Side-chain changes in an antibody Fv against a peptidylprolyl isomerase

The target was a peptidylprolyl isomerase: MAKKVRASHILVNSEKEAKDILAKLNSGENFEELAKKYSTCPSGRKGGDLGWFGKGMMVKEFEDASFSAKDGDVTGPVKTQFGYHIIKITGNK

The starting Fv, numbered sequentially along each chain, was: VH: QITLKESGPTLVKPTQTLTLTCTVSGFSGTYIRIHWIRQPPGKALEWLGVIEDDDETHYNAAFMSRLTITKDNSKNQVVLTMNNMDPVDTATYYCARFNLIIEALDYWGQGTLVTVSS VL: DIQMTQSPSSLSASVGDRVTITCKASQDIDADLAWYQQKPGKAPKLLIYDASKLYTGVPDRFSGSGYGTDFTFTISSLQPEDIATYFCQQSLNNTWTFGQGTKLEIK

Here is the predicted structure of the unmutated complex.
């Protein structure tokens, strides 16, 4: 089992916005550019990158989605108290 | 729901070493990023340092010669050790949790008074 | 070693007034700034992160703005429960500093 994952995310305020982002990703748009354009989190300025984190760093919903996904996966929308997340796994170890 | 609680209150004599523990509850992981902050009576908040989820530490330069932050994962505790205490170090000491999504301190302990006197 | 300077150090205002507090960084910190409220005898409480974003559950009369070195915190209509000391805090480069605080009192 992975002890740490690296992930990027895009946080938006509604499920509709999150589904629109997913559609853009599925059409081949760049995740990091979409994060810079649409994400409401501080990480958006860095293309959504959160770096490496272990269990316990994130709220439960985000953590569960991140650790259950495979390296390279894009998953979501994941709802948290902050809104709706699209999560891209960029590493695990 | 995450909660944080500092040990104490504590009375320490000048030159002695302060040890405080921050106990994290409502959370099952071992990878948590905790900051220590203090506040002398009637004065501003002073950042002391942080221990990151990978145990890397960063300290305020003003305190780094006297300050050590460690984790005790078996007890879900983060430990502050501060050597050579002086009466000017009398303050309320807080631990606080860093939220990586918002990049801010969203949960704080209630604080613990540390008094340094003879 | 980034210094944060708040203005004013203390402020007295009436219920309903618009209150503005400023925070100036000694160097460019982008938007890596938070605002905290501390009521007497209590731990600080996060109000605003990323210079302008409202934390969950915080009333919308609170707001923040700024980028770079000059930051502003505003209460659009002061309420009696807003009596507190307010602190800005920067987090650039994993070295964190707080402003000296602004004590807000009701006339």
């Amino acid at each position: 089992m992975a002890k740490k994952v690296r992930a990027s995310h895009i946080l938006v305020n509604s499920e509709k916005e999150a589904k629109d982002i997913l559609a853009k990703l599925n059409s081949g748009e760049n995740f990091e550019e979409l994060a810079k354009k649409y994400s409401t989190c501080p990480s958006g300025r860095k293309g959504g990158d959160l770096g490496w984190f272990g269990k316990g760093m994130m709220v439960k919903e985000f953590e569960d989605a991140s650790f259950s996904a495979k390296d390279g996966d894009v998953t979501g929308p994941v709802k948290t108290q902050f809104g709706y997340h699209i999560i891209k796994i960029t590493g695990n170890k | 729901q995450i909660t944080l609680k500092e040990s104490g209150p504590t009375l320490v004599k000048p030159t002695q070493t302060l040890t405080l523990t921050c106990t994290v509850s409502g959370f099952s992981g071992t990878y948590i990023r905790i900051h220590w902050i203090r506040q002398p009576p009637g004065k501003a908040l002073e950042w002391l340092g942080v221990i990151e989820d990978d145990d890397e530490t960063h300290y305020n330069a003003a305190f780094m010669s006297r300050l050590t932050i460690t984790k005790d994962n078996s007890k879900n505790q983060v430990v502050l050790t501060m050597n050579n205490m002086d009466p000017v170090d009398t303050a309320t000491y807080y631990c606080a949790r860093f939220n990586l999504i918002i990049e801010a301190l969203d949960y704080w302990g209630q604080g613990t008074l540390v008094t340094v006197s003879s | 070693d980034i210094q944060m300077t708040q203005s004013p150090s203390s402020l007295s205002a009436s219920v309903g007034d618009r209150v503005t507090i400023t925070c100036k960084a000694s160097q460019d910190i982008d938007a890596d700034l938070a605002w905290y409220q501390q009521k007497p005898g209590k731990a600080p409480k996060l109000l605003i992160y990323d210079a302008s974003k409202l934390y969950t559950g915080v009333p919308d009369r609170f707001s923040g703005s700024g980028y770079g070195t000059d930051f502003t915190f505003t209460i659009s209509s002061l309420q009696p429960e807003d009596i507190a000391t307010y602190f800005c805090q920067q987090s650039l480069n994993n070295t964190w500093t707080f402003g000296q605080g602004t004590k807000l009192e009701i006339k």

All structures and binding outcomes here were predicted by computer, and none was measured.

Round 1. Heavy-chain Y31N, in CDR-H1, was predicted to be tolerated, faring about as well as the starting design, which remained the reference. The tyrosine had rested against target K4, G54 and K55. The smaller asparagine kept the loop contacts with G54 and K55 but no longer reached K4, suggesting that the ring's contact with that lysine contributed little.

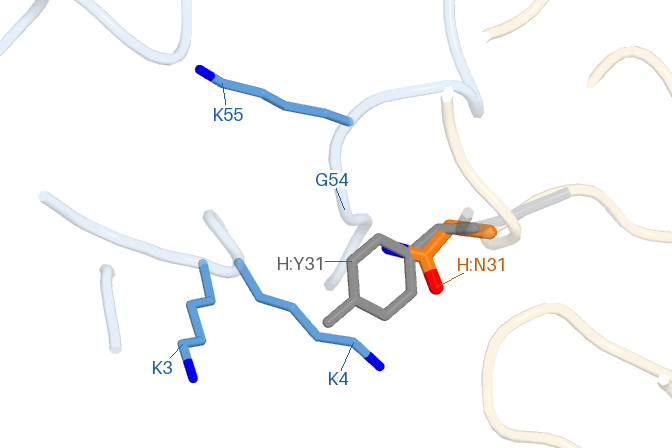
Heavy-chain Y31N, with the old side chain in gray, the new one in orange, and target K3, K4, G54 and K55 in blue. Only one of the repeated predictions is pictured each time, with dashes for its possible hydrogen bonds; the discussion ignores those that don't recur across predictions.

Round 2. Heavy-chain I101R and I102A in CDR-H3, with light-chain K53E in CDR-L2, were strongly disfavored by the calculation. In the reference, heavy-chain I101 sat among target M58, F62, F82 and H85, heavy-chain I102 touched target F82, and light-chain K53 hydrogen-bonded to the backbone of target T40. The variant could not be placed reliably on the target. Putting a charge into a largely nonpolar pocket was a plausible cause, although any of the changes could have contributed.

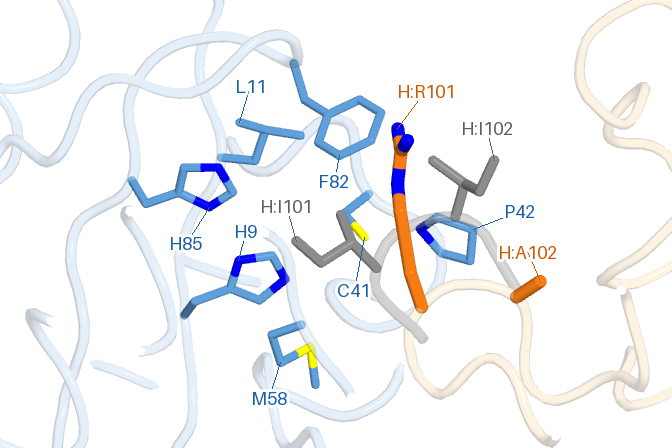
Heavy-chain I101R and I102A, shown with target H9, M58, F82 and H85.

Round 3. Light-chain D50E, in CDR-L2, was far inferior to the reference by the score. The aspartate had lain against target P42 while forming a salt bridge with target R45, and its replacement left no dependable model of the complex. Glutamate carries the same charge and is only one methylene longer, so this position appeared to demand a particular reach.

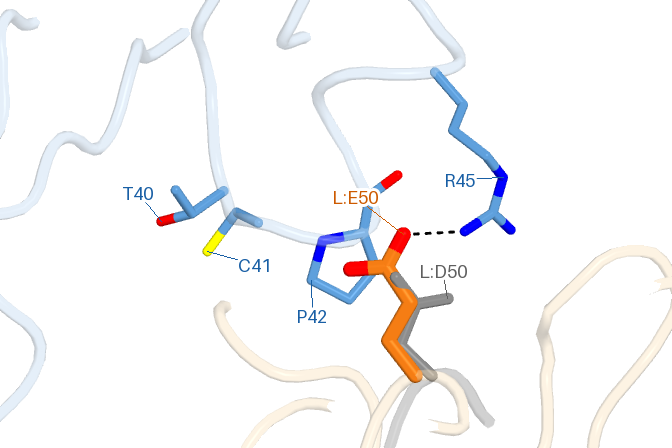
Light-chain D50E beside target T40, C41, P42 and R45.

Round 4. The CDR-H3 pair of heavy-chain I101L and E103G was predicted to be severely damaging. Heavy-chain I101 had occupied the pocket around target M58 and F82, while heavy-chain E103 had touched target P42 and paired with target K46. No trustworthy binding arrangement emerged for the variant. Glycine could not supply the salt bridge and may have loosened the loop, but its effect was not separated from the leucine's.

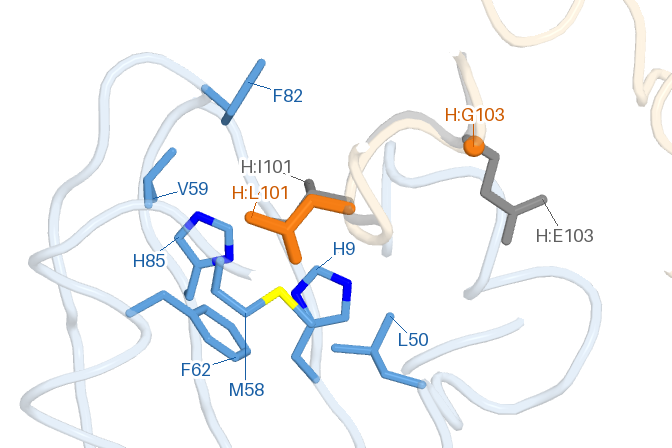
Heavy-chain I101L and E103G, shown with target L50, M58, F62, F82 and H85.

Round 5. The calculation favored heavy-chain D54E in CDR-H2 combined with light-chain A31L in CDR-L1, and this design became the reference. The aspartate had only grazed target K4, whereas the longer glutamate formed a salt bridge with it. Likewise, the leucine lay against target R45, which the alanine had scarcely reached. Further salt bridges joined heavy-chain D53 to target K4 and light-chain D30 to target R45, though some packing on target F53 and M57 was lost. Better engagement of either basic residue could have explained the gain.

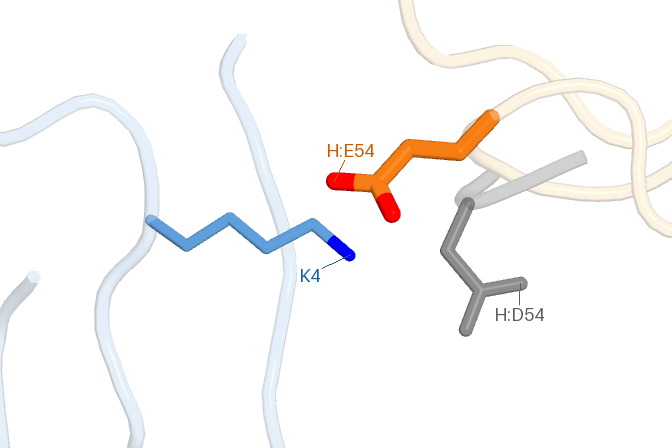
Heavy-chain D54E beside target K4.

Round 6. Light-chain K53I was inferior to the new reference by the score. The lysine had leaned on target T40 from CDR-L2, and the isoleucine made only glancing contact there. Elsewhere, packing against target K4 passed from heavy-chain Y31 to heavy-chain E54. A long, flexible side chain seemed better able to reach the threonine than a short, branched one.

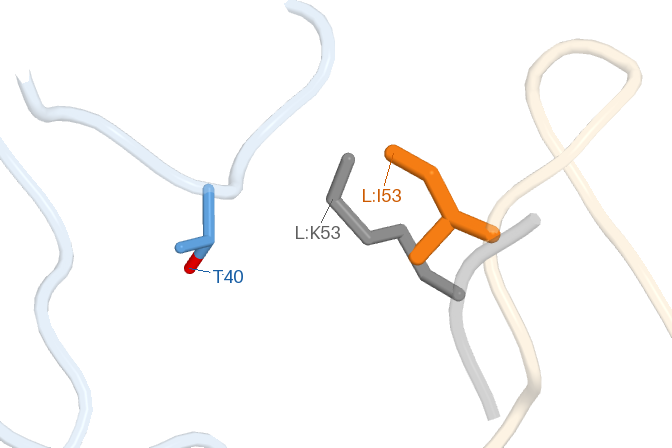
Light-chain K53I beside target T40.

Round 7. Heavy-chain Y31F in CDR-H1 and Y107F in CDR-H3 were together disfavored by the calculation. Each removed a hydroxyl group. Heavy-chain F31 retained the backbone hydrogen bonds to target K55 and M57 and the contact with G54, but stopped packing against K4 and K55. Heavy-chain F107 lost the tyrosine's faint contact with target Q81. Since losing the K4 contact had been tolerated in round 1, that loss alone was an unlikely explanation.

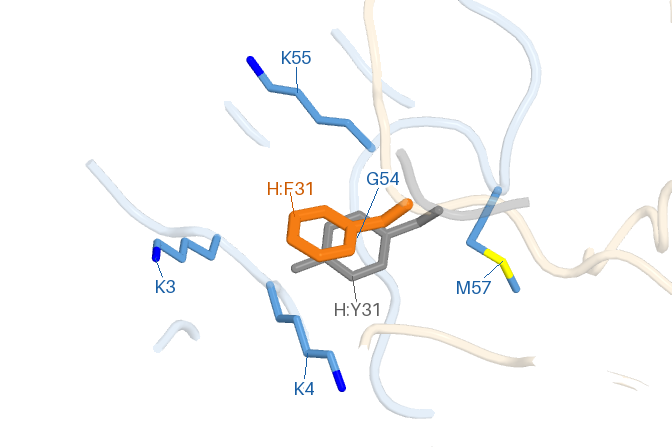
Heavy-chain Y31F, shown with target K4, G54, K55 and M57.

Round 8. Heavy-chain I101V and E103D made the design greatly inferior by the score. Both changes preserved chemical character while removing a carbon from a CDR-H3 side chain, yet the complex could no longer be modelled with confidence. The valine may have underfilled the pocket at target M58 and F82, or the aspartate may have fallen short of target K46.

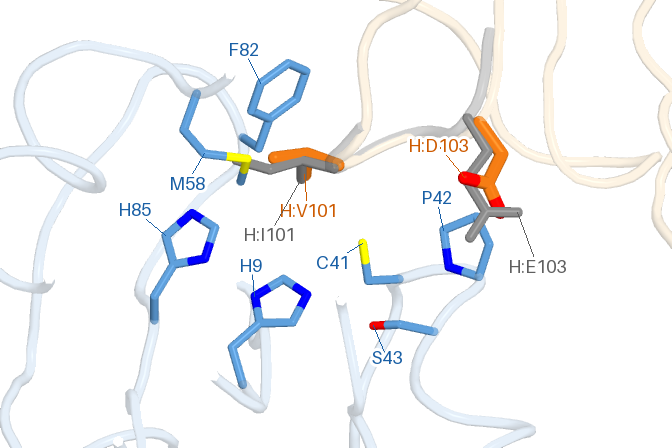
Heavy-chain I101V and E103D, shown with target P42, M58, F82 and H85.

Round 9. Heavy-chain E54W and I101F were predicted to be damaging. The phenylalanine kept the isoleucine's pocket contacts and extended to target H9 and L50. The tryptophan rested on target K4 in place of the glutamate's salt bridge, and the bridge from heavy-chain D53 disappeared too, as did contacts with target M57 and T40. The lost charge pairing may have outweighed any benefit of a fuller pocket, or the phenyl ring may itself have fitted poorly.

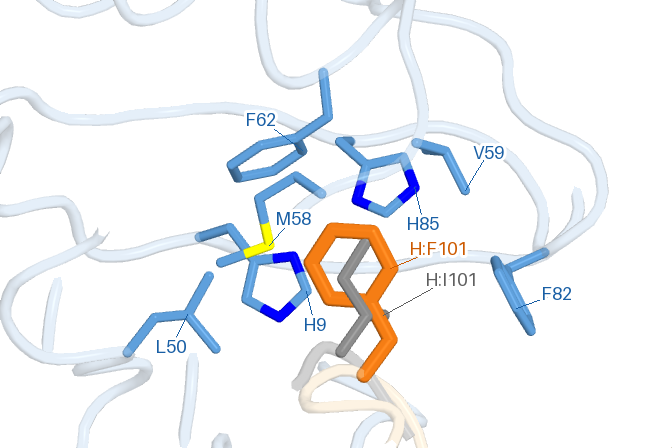
Heavy-chain I101F among target H9, L50, M58, F62, F82 and H85.

Round 10. The calculation disfavored heavy-chain F27Y and I101L combined with the framework change light-chain Y49I. In CDR-H1, the new tyrosine stayed against target G56 and added hydrogen bonds to its backbone and to target E63. The leucine added target H9 to the existing pocket contacts, and light-chain I49 still touched target P42. These contacts did not account for the decline.

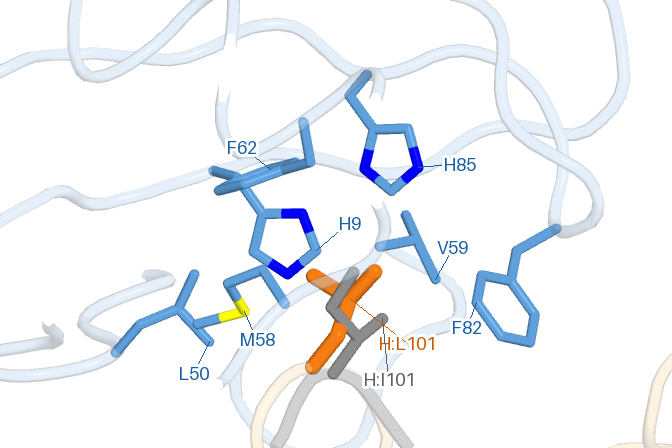
Heavy-chain I101L among target H9, M58, F62, F82 and H85.

Round 11. Heavy-chain Y31N with I102T was superior by the score, and both changes entered the reference. The asparagine touched target G54 and hydrogen-bonded to the backbone of K55, giving up the tyrosine's contacts with K4 and M57. The threonine, branched like isoleucine but smaller and more polar, remained against target F82. Nearby, heavy-chain L100 gained target F53, while heavy-chain I101 lost target H85. The neutral result of Y31N in round 1 pointed toward I102T or the combination, although the reference had changed since then.

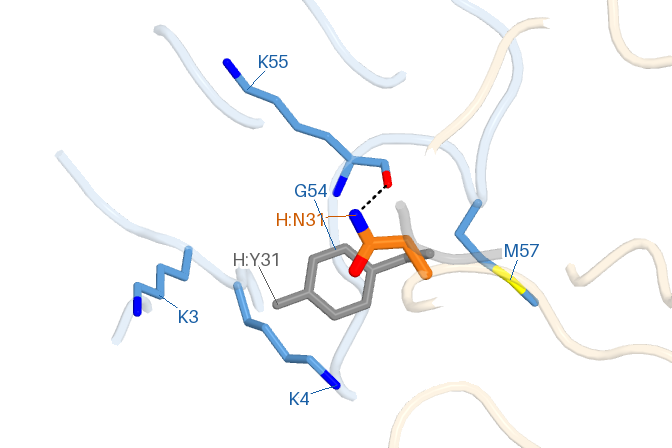
Heavy-chain Y31N, shown with target K4, G54, K55 and M57.

Round 12. Heavy-chain F98Y, L100P and I101L, all in CDR-H3, were predicted to be damaging as a set. The tyrosine lost the phenylalanine's contact with target M57. The proline kept target M57 and M58 but released L50 and F53, while the new leucine picked up L50 and H85. Light-chain contacts with target Q81 and F82 also vanished. Proline's short reach and constrained backbone offered a reasonable explanation, but it was not tested alone.

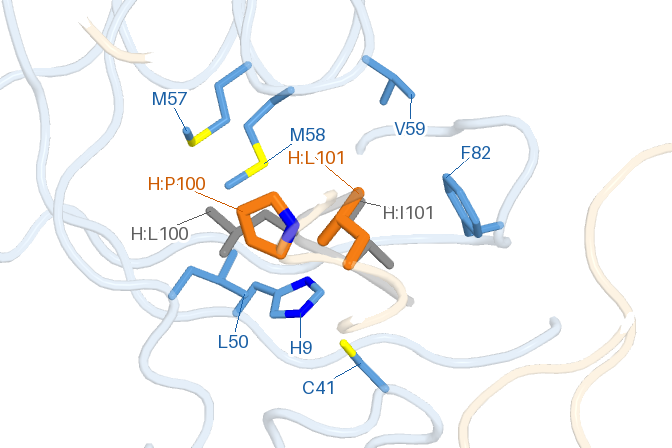
Heavy-chain L100P and I101L, shown with target L50, M57, M58 and F82.

Round 13. Heavy-chain R97W, at the base of CDR-H3, was heavily disfavored by the calculation. The arginine had merely brushed target G56 and M57, whereas the tryptophan hydrogen-bonded to the G56 backbone and pressed against M57 and M58. New backbone hydrogen bonds also formed with target K55, although heavy-chain L100 lost target M57. The contacts offered little reason for so large a drop; the arginine may have supported the loop's shape in a way the bulky, neutral ring could not.

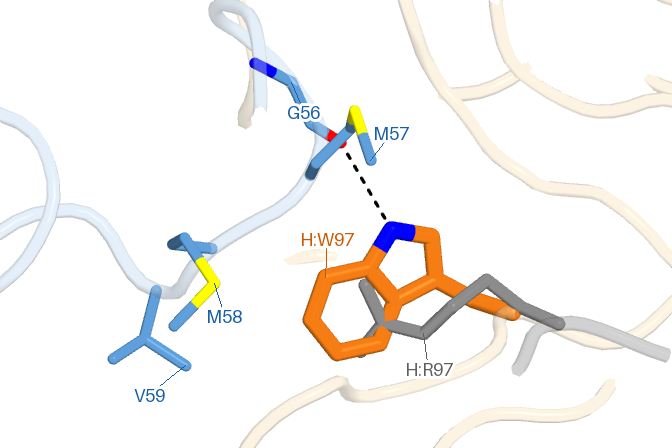
Heavy-chain R97W beside target G56, M57, M58 and V59.

Round 14. A design carrying heavy-chain D53M, I101W and E103L was inferior by the score. The methionine spread over target K4, W52, F53 and M57, the tryptophan added target H9, F62 and H85 in the pocket, and the leucine stayed on target P42. The replaced acids' salt bridges to target K4 and K46 were lost, although heavy-chain E54 now paired with target K93 and light-chain D32 with target K46. Broader nonpolar contact apparently failed to compensate for the original pairings and fit.

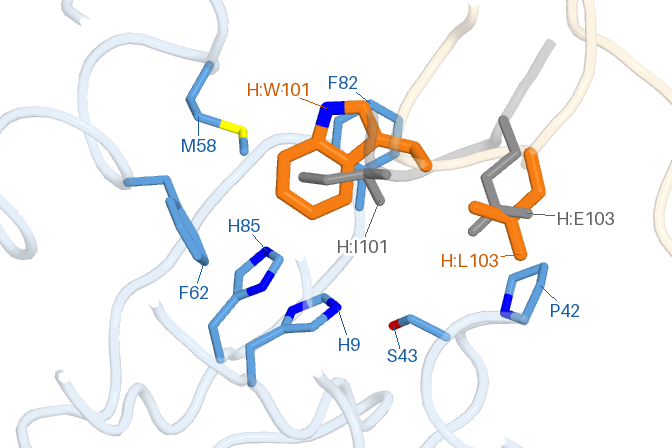
Heavy-chain I101W and E103L, shown with target H9, P42, M58, F62, F82 and H85.

Round 15. Heavy-chain I32G, in CDR-H1, was predicted to be advantageous and was carried forward. The isoleucine had made only marginal contact with target G56 and M57, and the glycine just skimmed M57. Heavy-chain S28 now settled against target G56, while heavy-chain L100 lost target M57. The benefit was probably indirect, with less bulk or a freer backbone letting CDR-H1 adapt to the target loop.

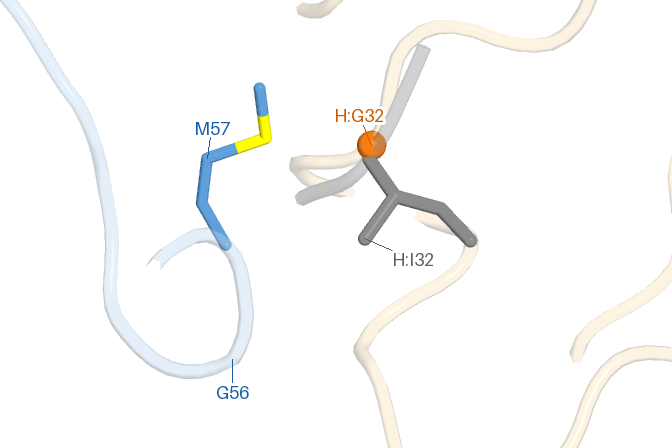
Heavy-chain I32G near target G56 and M57.

Round 16. Heavy-chain D53N and I101R were predicted to be highly damaging. The aspartate had formed a salt bridge with target K4, and the isoleucine had nestled against target L50, M58 and F82. As in round 2, a design with arginine at this position had no reliable placement. That was consistent with a pocket unsuited to positive charge, though neutralizing the aspartate may also have mattered.

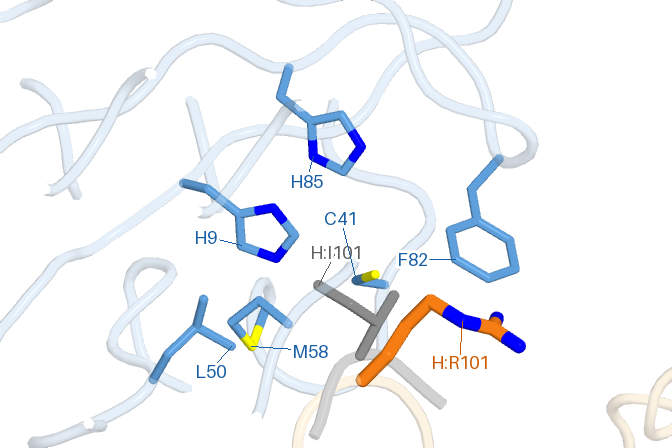
Heavy-chain I101R, shown with target H9, L50, M58, F82 and H85.

Round 17. Heavy-chain I34L in CDR-H1 and F98Y in CDR-H3, with light-chain L92R in CDR-L3, were favored by the calculation and retained. Heavy-chain residue 98 remained at the fringe of target M57, and neither of the other positions made a lasting target contact before or after. Direct contacts therefore left the gain unexplained, and no single change could be credited.

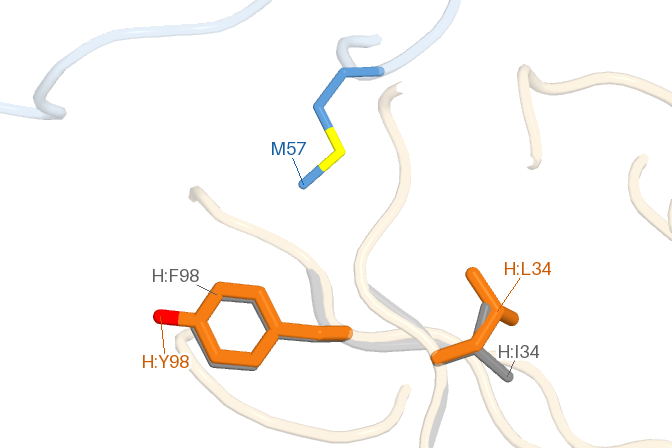
Heavy-chain I34L and F98Y, shown with target M57.

The design from round 17 was the best overall, far superior to the start by the score and with a confidently predicted interface. It carried heavy-chain Y31N, I32G, I34L, D54E, F98Y and I102T, together with light-chain A31L and L92R.

Its sequence was: VH: QITLKESGPTLVKPTQTLTLTCTVSGFSGTNGRLHWIRQPPGKALEWLGVIEDEDETHYNAAFMSRLTITKDNSKNQVVLTMNNMDPVDTATYYCARYNLITEALDYWGQGTLVTVSS VL: DIQMTQSPSSLSASVGDRVTITCKASQDIDLDLAWYQQKPGKAPKLLIYDASKLYTGVPDRFSGSGYGTDFTFTISSLQPEDIATYFCQQSRNNTWTFGQGTKLEIK

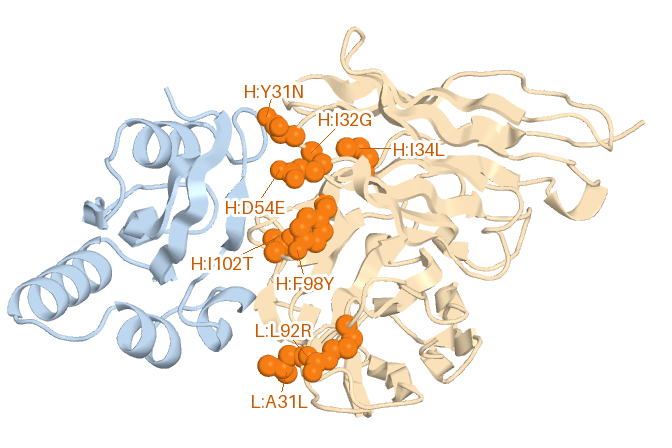
The whole final complex, with the target in pale blue, the binder in pale orange, and side chains that differ from the start as orange spheres.

The predictions favored a compact nonpolar center supplied by CDR-H3. Heavy-chain L100 covered target L50, F53 and M58, heavy-chain I101 met target M58 and F82, and a threonine sufficed at heavy-chain position 102. Every design that replaced I101 was disfavored, whether the substitute was smaller, differently branched, aromatic or charged, although each also carried other changes.

Around that center, the calculation preferred acids of suitable length facing the target's basic residues: heavy-chain D53 and E54 at target K4, heavy-chain E103 at target K46, and light-chain D32 and D50 at target R45. Light-chain L31, Y49 and K53 added packing against target R45, P42 and T40, respectively. Along the target loop from G54 to M57, the favored design used small residues, with heavy-chain S28 and N31 hydrogen-bonding to the target backbone and heavy-chain G32 alongside.

The predictions argued most directly against lengthening light-chain D50, replacing light-chain K53 with isoleucine, and replacing heavy-chain R97 with tryptophan. Combined changes also cautioned against putting charge into the pocket or trading salt bridges for nonpolar bulk. Additional contacts repeatedly accompanied inferior designs, so predicted binding appeared to depend more on matching length, shape and charge than on touching more of the target.